Designing a helical minibinder against ACR

The site on ACR, a protein from Methanobrevibacter, posed a problem of mixed chemistry. Aromatic rings, methionines and branched aliphatic side chains lay beside lysines and arginines, so a binder had to cover greasy surface while leaving nearby charges and backbone groups with partners or with water.

The target sequence, possibly one domain of the protein, was: MKIIYADTFFKRLIGLMGKKDFNHILLFANLRDSSIHTMFMRFEIDVYFIDENKRVFDKASLKPWRFYKAKKQAKYVLETKKGVLKIKIGDYLDFI

The starting binder, with 91 residues and four helices, was: NEEKDEIMEEKKEALFVEAAINVSLFVKNGMREKAIEEIIEMLEKAIKVEEKYGEKEEDKEQIKRPKKLKKKVENGDEKIIDFLIKIFGNR

Predicted starting complex, target first:
Amino acid sequence: MKIIYADTFFKRLIGLMGKKDFNHILLFANLRDSSIHTMFMRFEIDVYFIDENKRVFDKASLKPWRFYKAKKQAKYVLETKKGVLKIKIGDYLDFI
Amino acid sequence: NEEKDEIMEEKKEALFVEAAINVSLFVKNGMREKAIEEIIEMLEKAIKVEEKYGEKEEDKEQIKRPKKLKKKVENGDEKIIDFLIKIFGNR
């Protein structure tokens, strides 16, 4: 399991859309908007919203074709297949 | 069949990238109607890819959902249109 950094425009656009499965962690930094969609997704994901101190302040599990707006703007957004990570609100993520 | 799944994924990725490029260009040039047409075309092509390569019950959502979305865009649903332009033109 690796951390994949969404460090190009196209990685940030595509995310996990169209994929049948994903066995890694997708990390976004400095998104303009912390609204998340799962259009064209084929599996449920866990999404974590992380502040500039690397603390998780919001999280959600999203089925395909759903929308979610974070409680505030996130510095980082982390996406995984549902159930891969056991991260709780309030946790600090040292590995990012 | 993994070969069909891989082909479908590649075709859909190409569609999403093409739409993002064209929508971004049209929006920057004040061509909102052209951006909307591009989004509709992308949805139509994504549906056709799924109809050709999709085999499972879960793949029906990949046909039904974009069809519903396309209809809302065609009917001038401004909230949906603004959201889609934001996703493909300025994410």

All structures and effects on binding described here came from computed models of the complex, and none was measured.

In the starting model, binder Phe16 in helix 1 lay against target Ile14, Met17 and Phe40, and helix 2 also met Phe40. Helix 3 covered target Trp65, while helix 4 reached His37, Met39 and Phe67. Acidic binder residues paired with target Lys19, Lys20 and Arg42. This design was the first reference, meaning the best design so far, from which each variant was made and against which it was judged.

The replacement F83V, in helix 4, left predicted binding unchanged. Binder Phe83 had rested against target His37 and Phe67, whereas the smaller valine reached only Phe67. A full aromatic ring was apparently dispensable in this setting. As with every tie, the reference was retained.

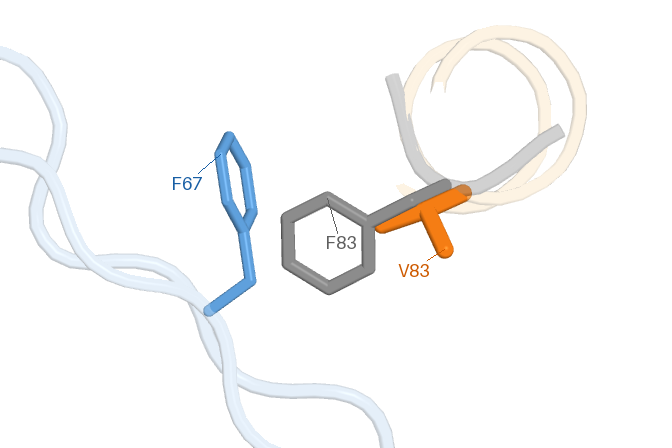
F83V beside target Phe67, with the old binder laid onto the new pose, the old side chain in gray, the new one in orange and target residues in blue. Here and below, any dashes link polar atoms that lie close in one sampled model; the discussion ignores those that don't recur across predictions.

P66L, in helix 3, made no appreciable difference to predicted binding. Binder Pro66 had touched target Trp65, and leucine reached both Trp65 and Phe40. Elsewhere, binder Leu69 gained contact with Phe40 while binder Gln62 lost it, so the larger side chain may have redistributed packing more than it added any.

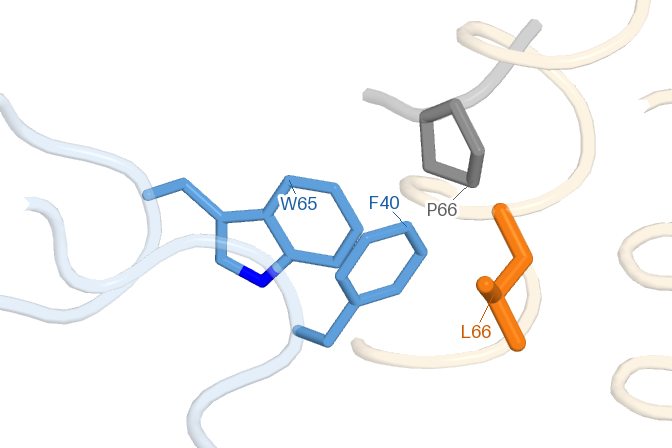
P66L with target Phe40 and Trp65.

When E50L in helix 2 was combined with F88T in helix 4, predicted binding was greatly reduced. Binder Glu50 had formed a salt bridge with target Arg42, and binder Phe88 had only grazed target Leu13. The variant could not be placed reliably on the target, leaving no new contacts to interpret. Losing the charge pair might have mattered, as might putting threonine, a poor helix former, in place of a large hydrophobic residue, but the two effects could not be separated.

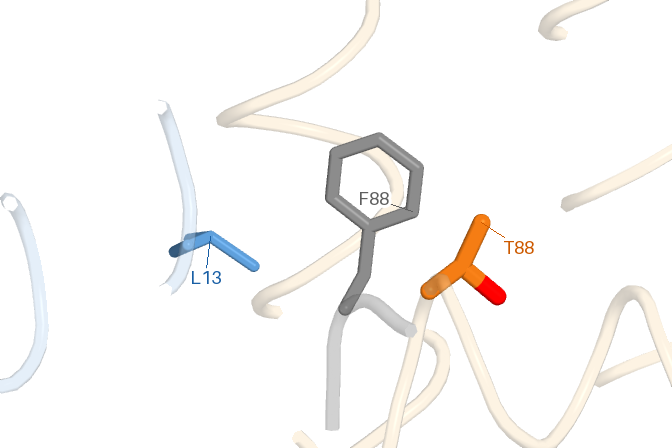
F88T with target Leu13.

With E9F, in helix 1, predicted binding stayed about level. Binder Glu9 had lain against target Gly18 and Lys19 and formed a salt bridge with the lysine. Phenylalanine kept only the Gly18 contact, while binder Phe16 picked up target Leu13. The salt bridge therefore seemed expendable, as charge pairs exposed to water often are.

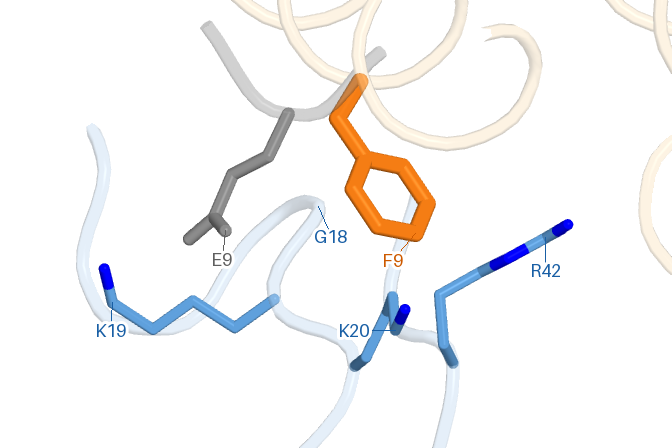
E9F with target Gly18, Lys19, Lys20 and Arg42.

The next variant paired I87H in helix 4 with N90Y in the terminal loop, and predicted binding was unchanged. Binder Ile87 had contacted target His37. Histidine preserved that contact, reached target Leu13, and formed hydrogen bonds to His37 and the Leu13 backbone. Binder Tyr90, like the asparagine before it, scarcely met target Arg32. The new hydrogen bonds may only have repaid the cost of taking polar groups out of water.

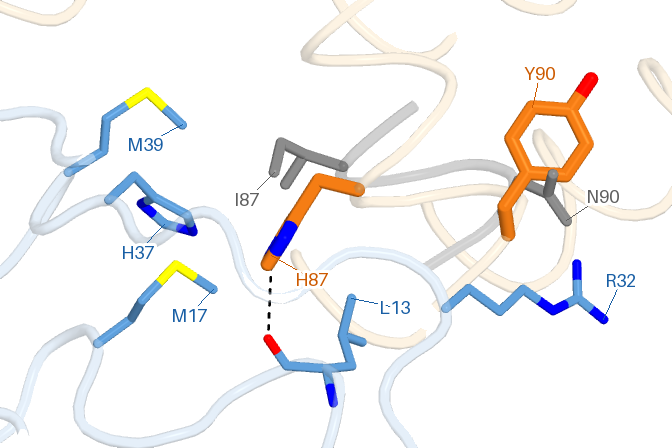
I87H and N90Y with target Leu13, Met17, Arg32, His37 and Met39.

P66D, in helix 3, sharply reduced predicted binding. Where binder Pro66 had sat against target Trp65, the aspartate variant yielded no trustworthy arrangement of the complex. Leucine had been tolerated here, so the loss of proline was an unlikely cause. More plausibly, a carboxylate was costly to bury beside target Trp65 and Phe40, whose rings could not replace the water it would give up.

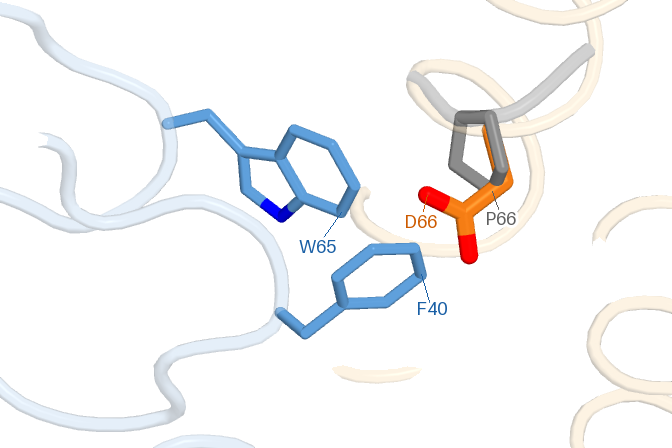
P66D near target Phe40 and Trp65, with the variant laid onto the earlier design's pose.

Predicted binding was about the same after N90D, in the terminal loop. Binder Asn90 had been at the edge of contact with target Arg32, and aspartate turned this into a salt bridge. The charges were complementary, but a pair near a presumably mobile, solvated chain end may have been worth little.

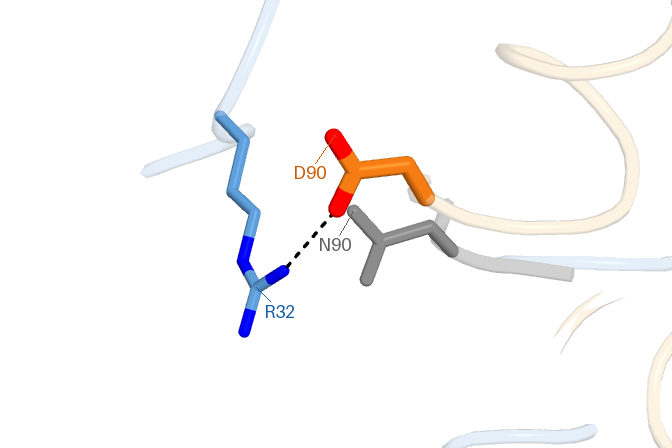
N90D with target Arg32.

Together, Q62W in helix 3 and R91Q at the chain end left predicted binding unchanged. Binder Gln62 had fitted against target Phe40, Arg42 and Trp65 and hydrogen-bonded to the Met41 backbone. Tryptophan, which also carries a side-chain NH, kept all of these interactions, which may explain why its bulk was tolerated. Binder Gln91 lost the arginine's hydrogen bond to the backbone of target Arg12 and merely brushed Arg32.

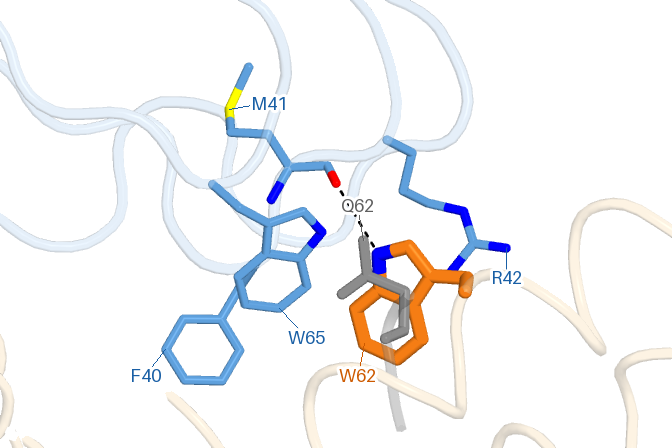
Q62W with target Phe40, Met41, Arg42 and Trp65.

F16L, in helix 1, had no clear effect on predicted binding. Leucine retained the contacts of binder Phe16 with target Met17 and Phe40 but no longer reached Ile14. Meanwhile binder Lys12 met target Phe40 and binder Leu69 met target Phe67, so small adjustments elsewhere may have compensated for the shorter hydrophobic side chain.

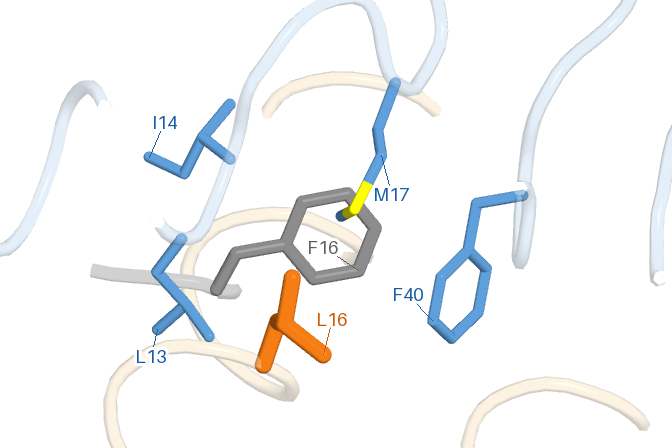
F16L with target Leu13, Ile14, Met17 and Phe40.

E9N, in helix 1, improved predicted binding. Asparagine gave up the glutamate's salt bridge with target Lys19, stayed against Gly18 and formed a hydrogen bond to its backbone. Glycine leaves its backbone accessible, and a short amide can donate a hydrogen bond there, which neither glutamate nor phenylalanine could do. That was a plausible source of the gain, although binder Phe16 also traded target Ile14 for Leu13 and His37, and binder Glu50 lost its pairing with target Arg42. This variant became the reference.

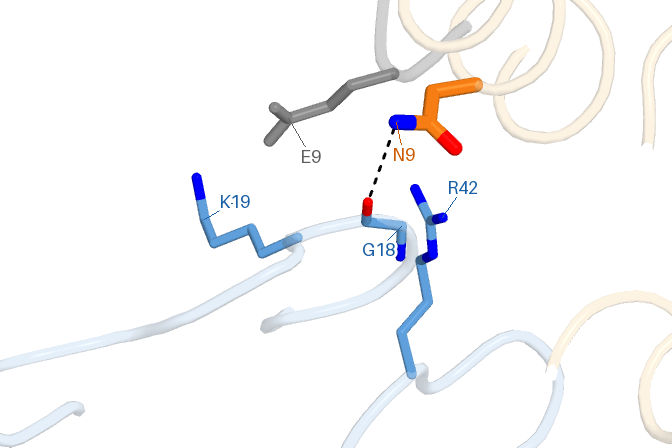
E9N with target Gly18, Lys19 and Arg42.

Adding K12M in helix 1 and P66M in helix 3 left predicted binding where it was. Binder Lys12 had leaned on target Phe40, but Met12 only skimmed target Arg42. Binder Met66 kept the proline's contact with target Trp65 and added Phe40. The binder also shifted, moving the hydrogen bond of its Asn9 from the backbone of target Gly18 to that of Lys20. Gains and losses may have cancelled, and neither replacement was kept.

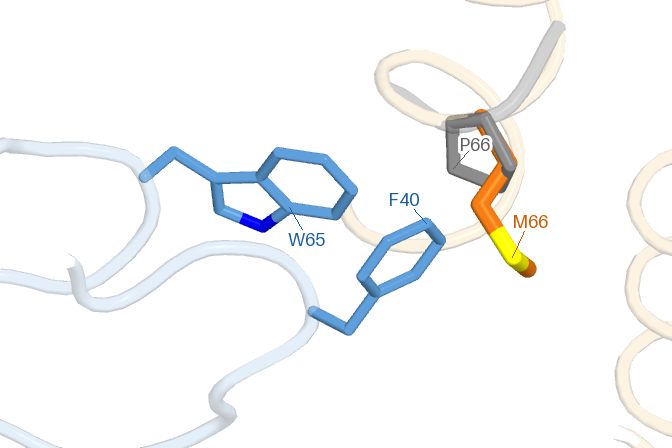
P66M with target Phe40 and Trp65, the old binder laid onto the new pose.

For Q62I in helix 3 together with N90D in the terminal loop, predicted binding was greatly reduced. In the reference, binder Gln62 hydrogen-bonded to target Trp65 and the Met41 backbone, while binder Asn90 hardly touched target Arg32. The variant had no dependable binding geometry. Since N90D alone had been neutral, albeit in the starting design, suspicion fell on Q62I. Unlike glutamine and tryptophan, isoleucine has no side-chain hydrogen-bond donor, and it branches close to the helix backbone.

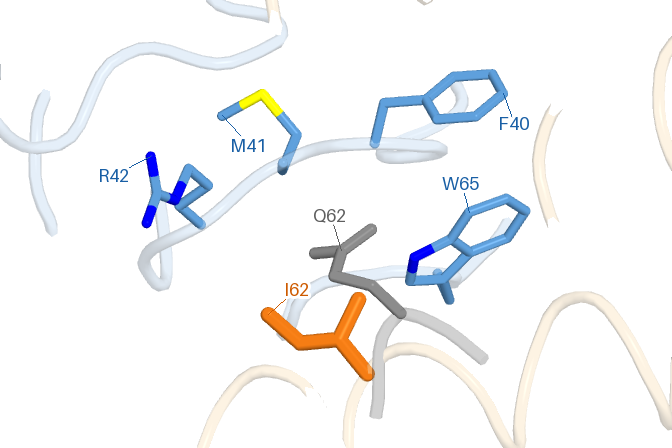
Q62I near target Phe40, Met41, Arg42 and Trp65, with the variant laid onto the earlier design's pose.

A variant carrying P66Y in helix 3 and R91V at the chain end showed reduced predicted binding. Binder Tyr66 added target Phe40 to the proline's contact with Trp65, and binder Val91 settled against target Phe9, which arginine had only grazed. However, the binder moved, its Asn9 left target Gly18 for the Lys20 backbone, and its Lys12 lost target Phe40. A similar shift had been neutral with the two methionines, so the contacts did not fully explain the decline.

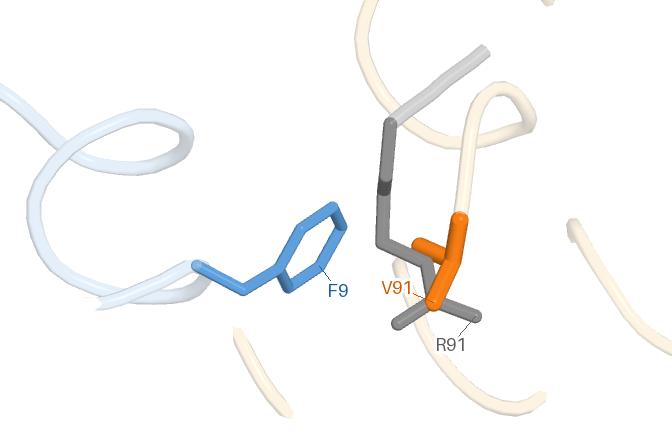
R91V with target Phe9, the old binder laid onto the new pose.

With I80L and L84I, both in helix 4, predicted binding was improved. Binder Ile80 had made no consistent contact, whereas Leu80 reached target Phe67. Binder Ile84 stayed on Phe67 but lacked the leucine's contact with target Met39. Farther along, binder Asn90 gained hydrogen bonds to the backbone of target Arg32 and Asp33. Leucine and isoleucine differ only in branching, which suggested a better fit of shape, though neither replacement could be credited alone. Both were carried forward.

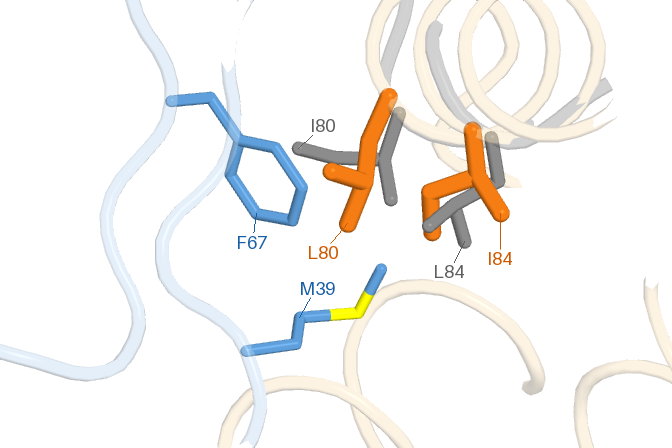
L84I and I80L with target Met39 and Phe67.

K12I in helix 1 came with E58D in helix 3, and the pair improved predicted binding. Binder Ile12 lay against target Phe40 as lysine had, but without bringing a positive charge near target Arg42. Binder Asp58 barely reached Arg42, with which Glu58 had formed a salt bridge. That arginine also lost binder Asp5 as a partner and regained binder Glu50, while binder Phe16 recovered target Ile14. Covering Phe40 with an uncharged side chain, which Met12 had not done, was a reasonable but unisolated explanation. Both replacements entered the reference.

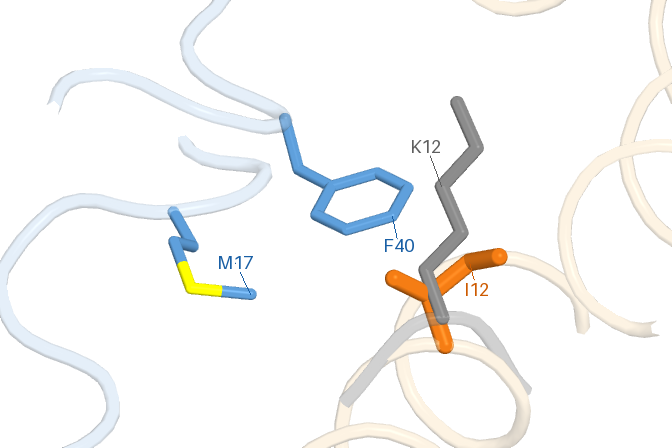
K12I with target Met17 and Phe40.

After P66A, in helix 3, predicted binding was improved. Alanine touched target Trp65 just as proline had. Around it, binder Leu69 reached Trp65 and binder Asp58 formed a salt bridge with target Arg42, although binder Asn90 lost its side-chain hydrogen bonds to the target backbone. Alanine restores the backbone NH that proline lacks, and may have allowed a more regular helix without the bulk of leucine, methionine or tyrosine or the charge of aspartate. It was kept.

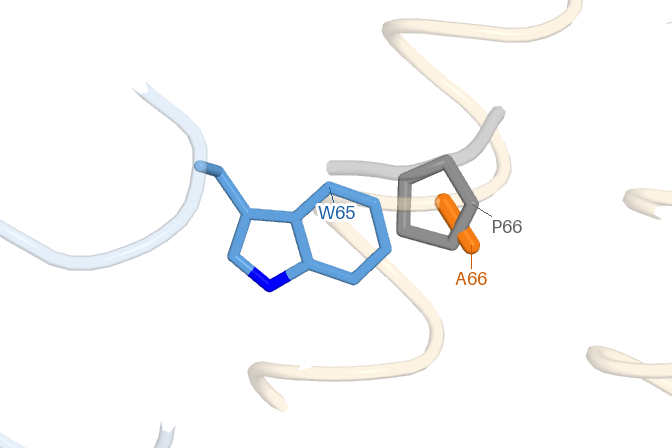
P66A with target Trp65.

Combining F16M in helix 1 with R91P at the chain end reduced predicted binding. Binder Met16 preserved the ring's contacts with target Leu13, Ile14, Met17, Met39 and Phe40 but lost His37. In the reference, binder Arg91 now lay along target Phe9, Arg12, Leu13 and Leu31, with hydrogen bonds to Arg12 and the backbone of Asp33 and Ser35. Proline retained only Phe9, and binder Gly89 and Asn90 lost their backbone hydrogen bonds to target Arg32. The larger disruption was at the tail, but either replacement could have contributed.

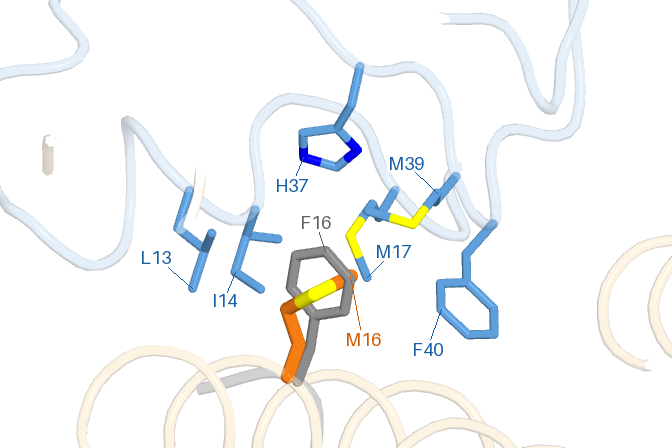
F16M with target Leu13, Ile14, Met17, His37, Met39 and Phe40.

The best design overall thus carried E9N, K12I, E58D, P66A, I80L and L84I. Its predicted binding was greatly improved over the start, and its interface was modelled with confidence.

Its sequence was: NEEKDEIMNEKIEALFVEAAINVSLFVKNGMREKAIEEIIEMLEKAIKVEEKYGEKEDDKEQIKRAKKLKKKVENGDEKLIDFIIKIFGNR

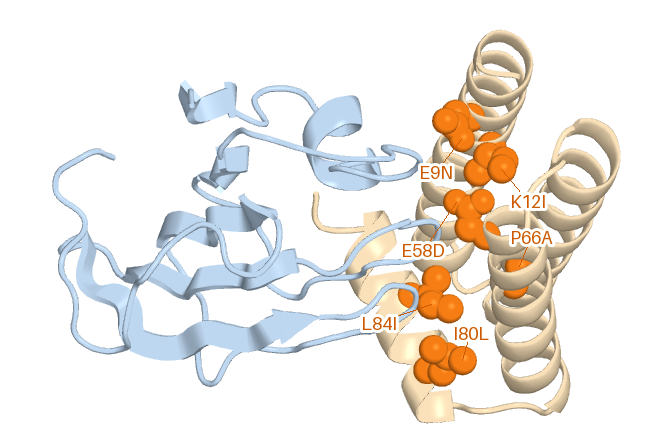
The whole final complex, with the target in pale blue, the binder in pale orange and side chains that differ from the start as orange spheres.

The predictions favored hydrophobic cover across the middle of this site. Binder Phe16 spanned the patch around target Leu13, Met17 and Phe40, although leucine had sufficed early on. Binder Ile12, Met42 and Ala46 surrounded Phe40, and binder Leu69, Leu80, Phe83 and Ile84 gathered at target Phe67. Against target Trp65, a small, uncharged alanine at binder position 66 fared best.

Among polar groups, the predictions favored hydrogen-bond donors facing the target backbone, namely a short amide at binder position 9 for Gly18 and a donor such as glutamine at position 62 for Met41. The best model also kept binder Glu50, Asp58 and Asp59 around target Arg42, and binder Arg91 along the loop containing target Asp33 and Ser35. The clearest thing to avoid was aspartate at binder position 66. Paired replacements also cast doubt on isoleucine at 62, and on E50L with F88T, P66Y with R91V, and F16M with R91P. Extra bulk or an added salt bridge at the rim was not in itself enough to improve predicted binding.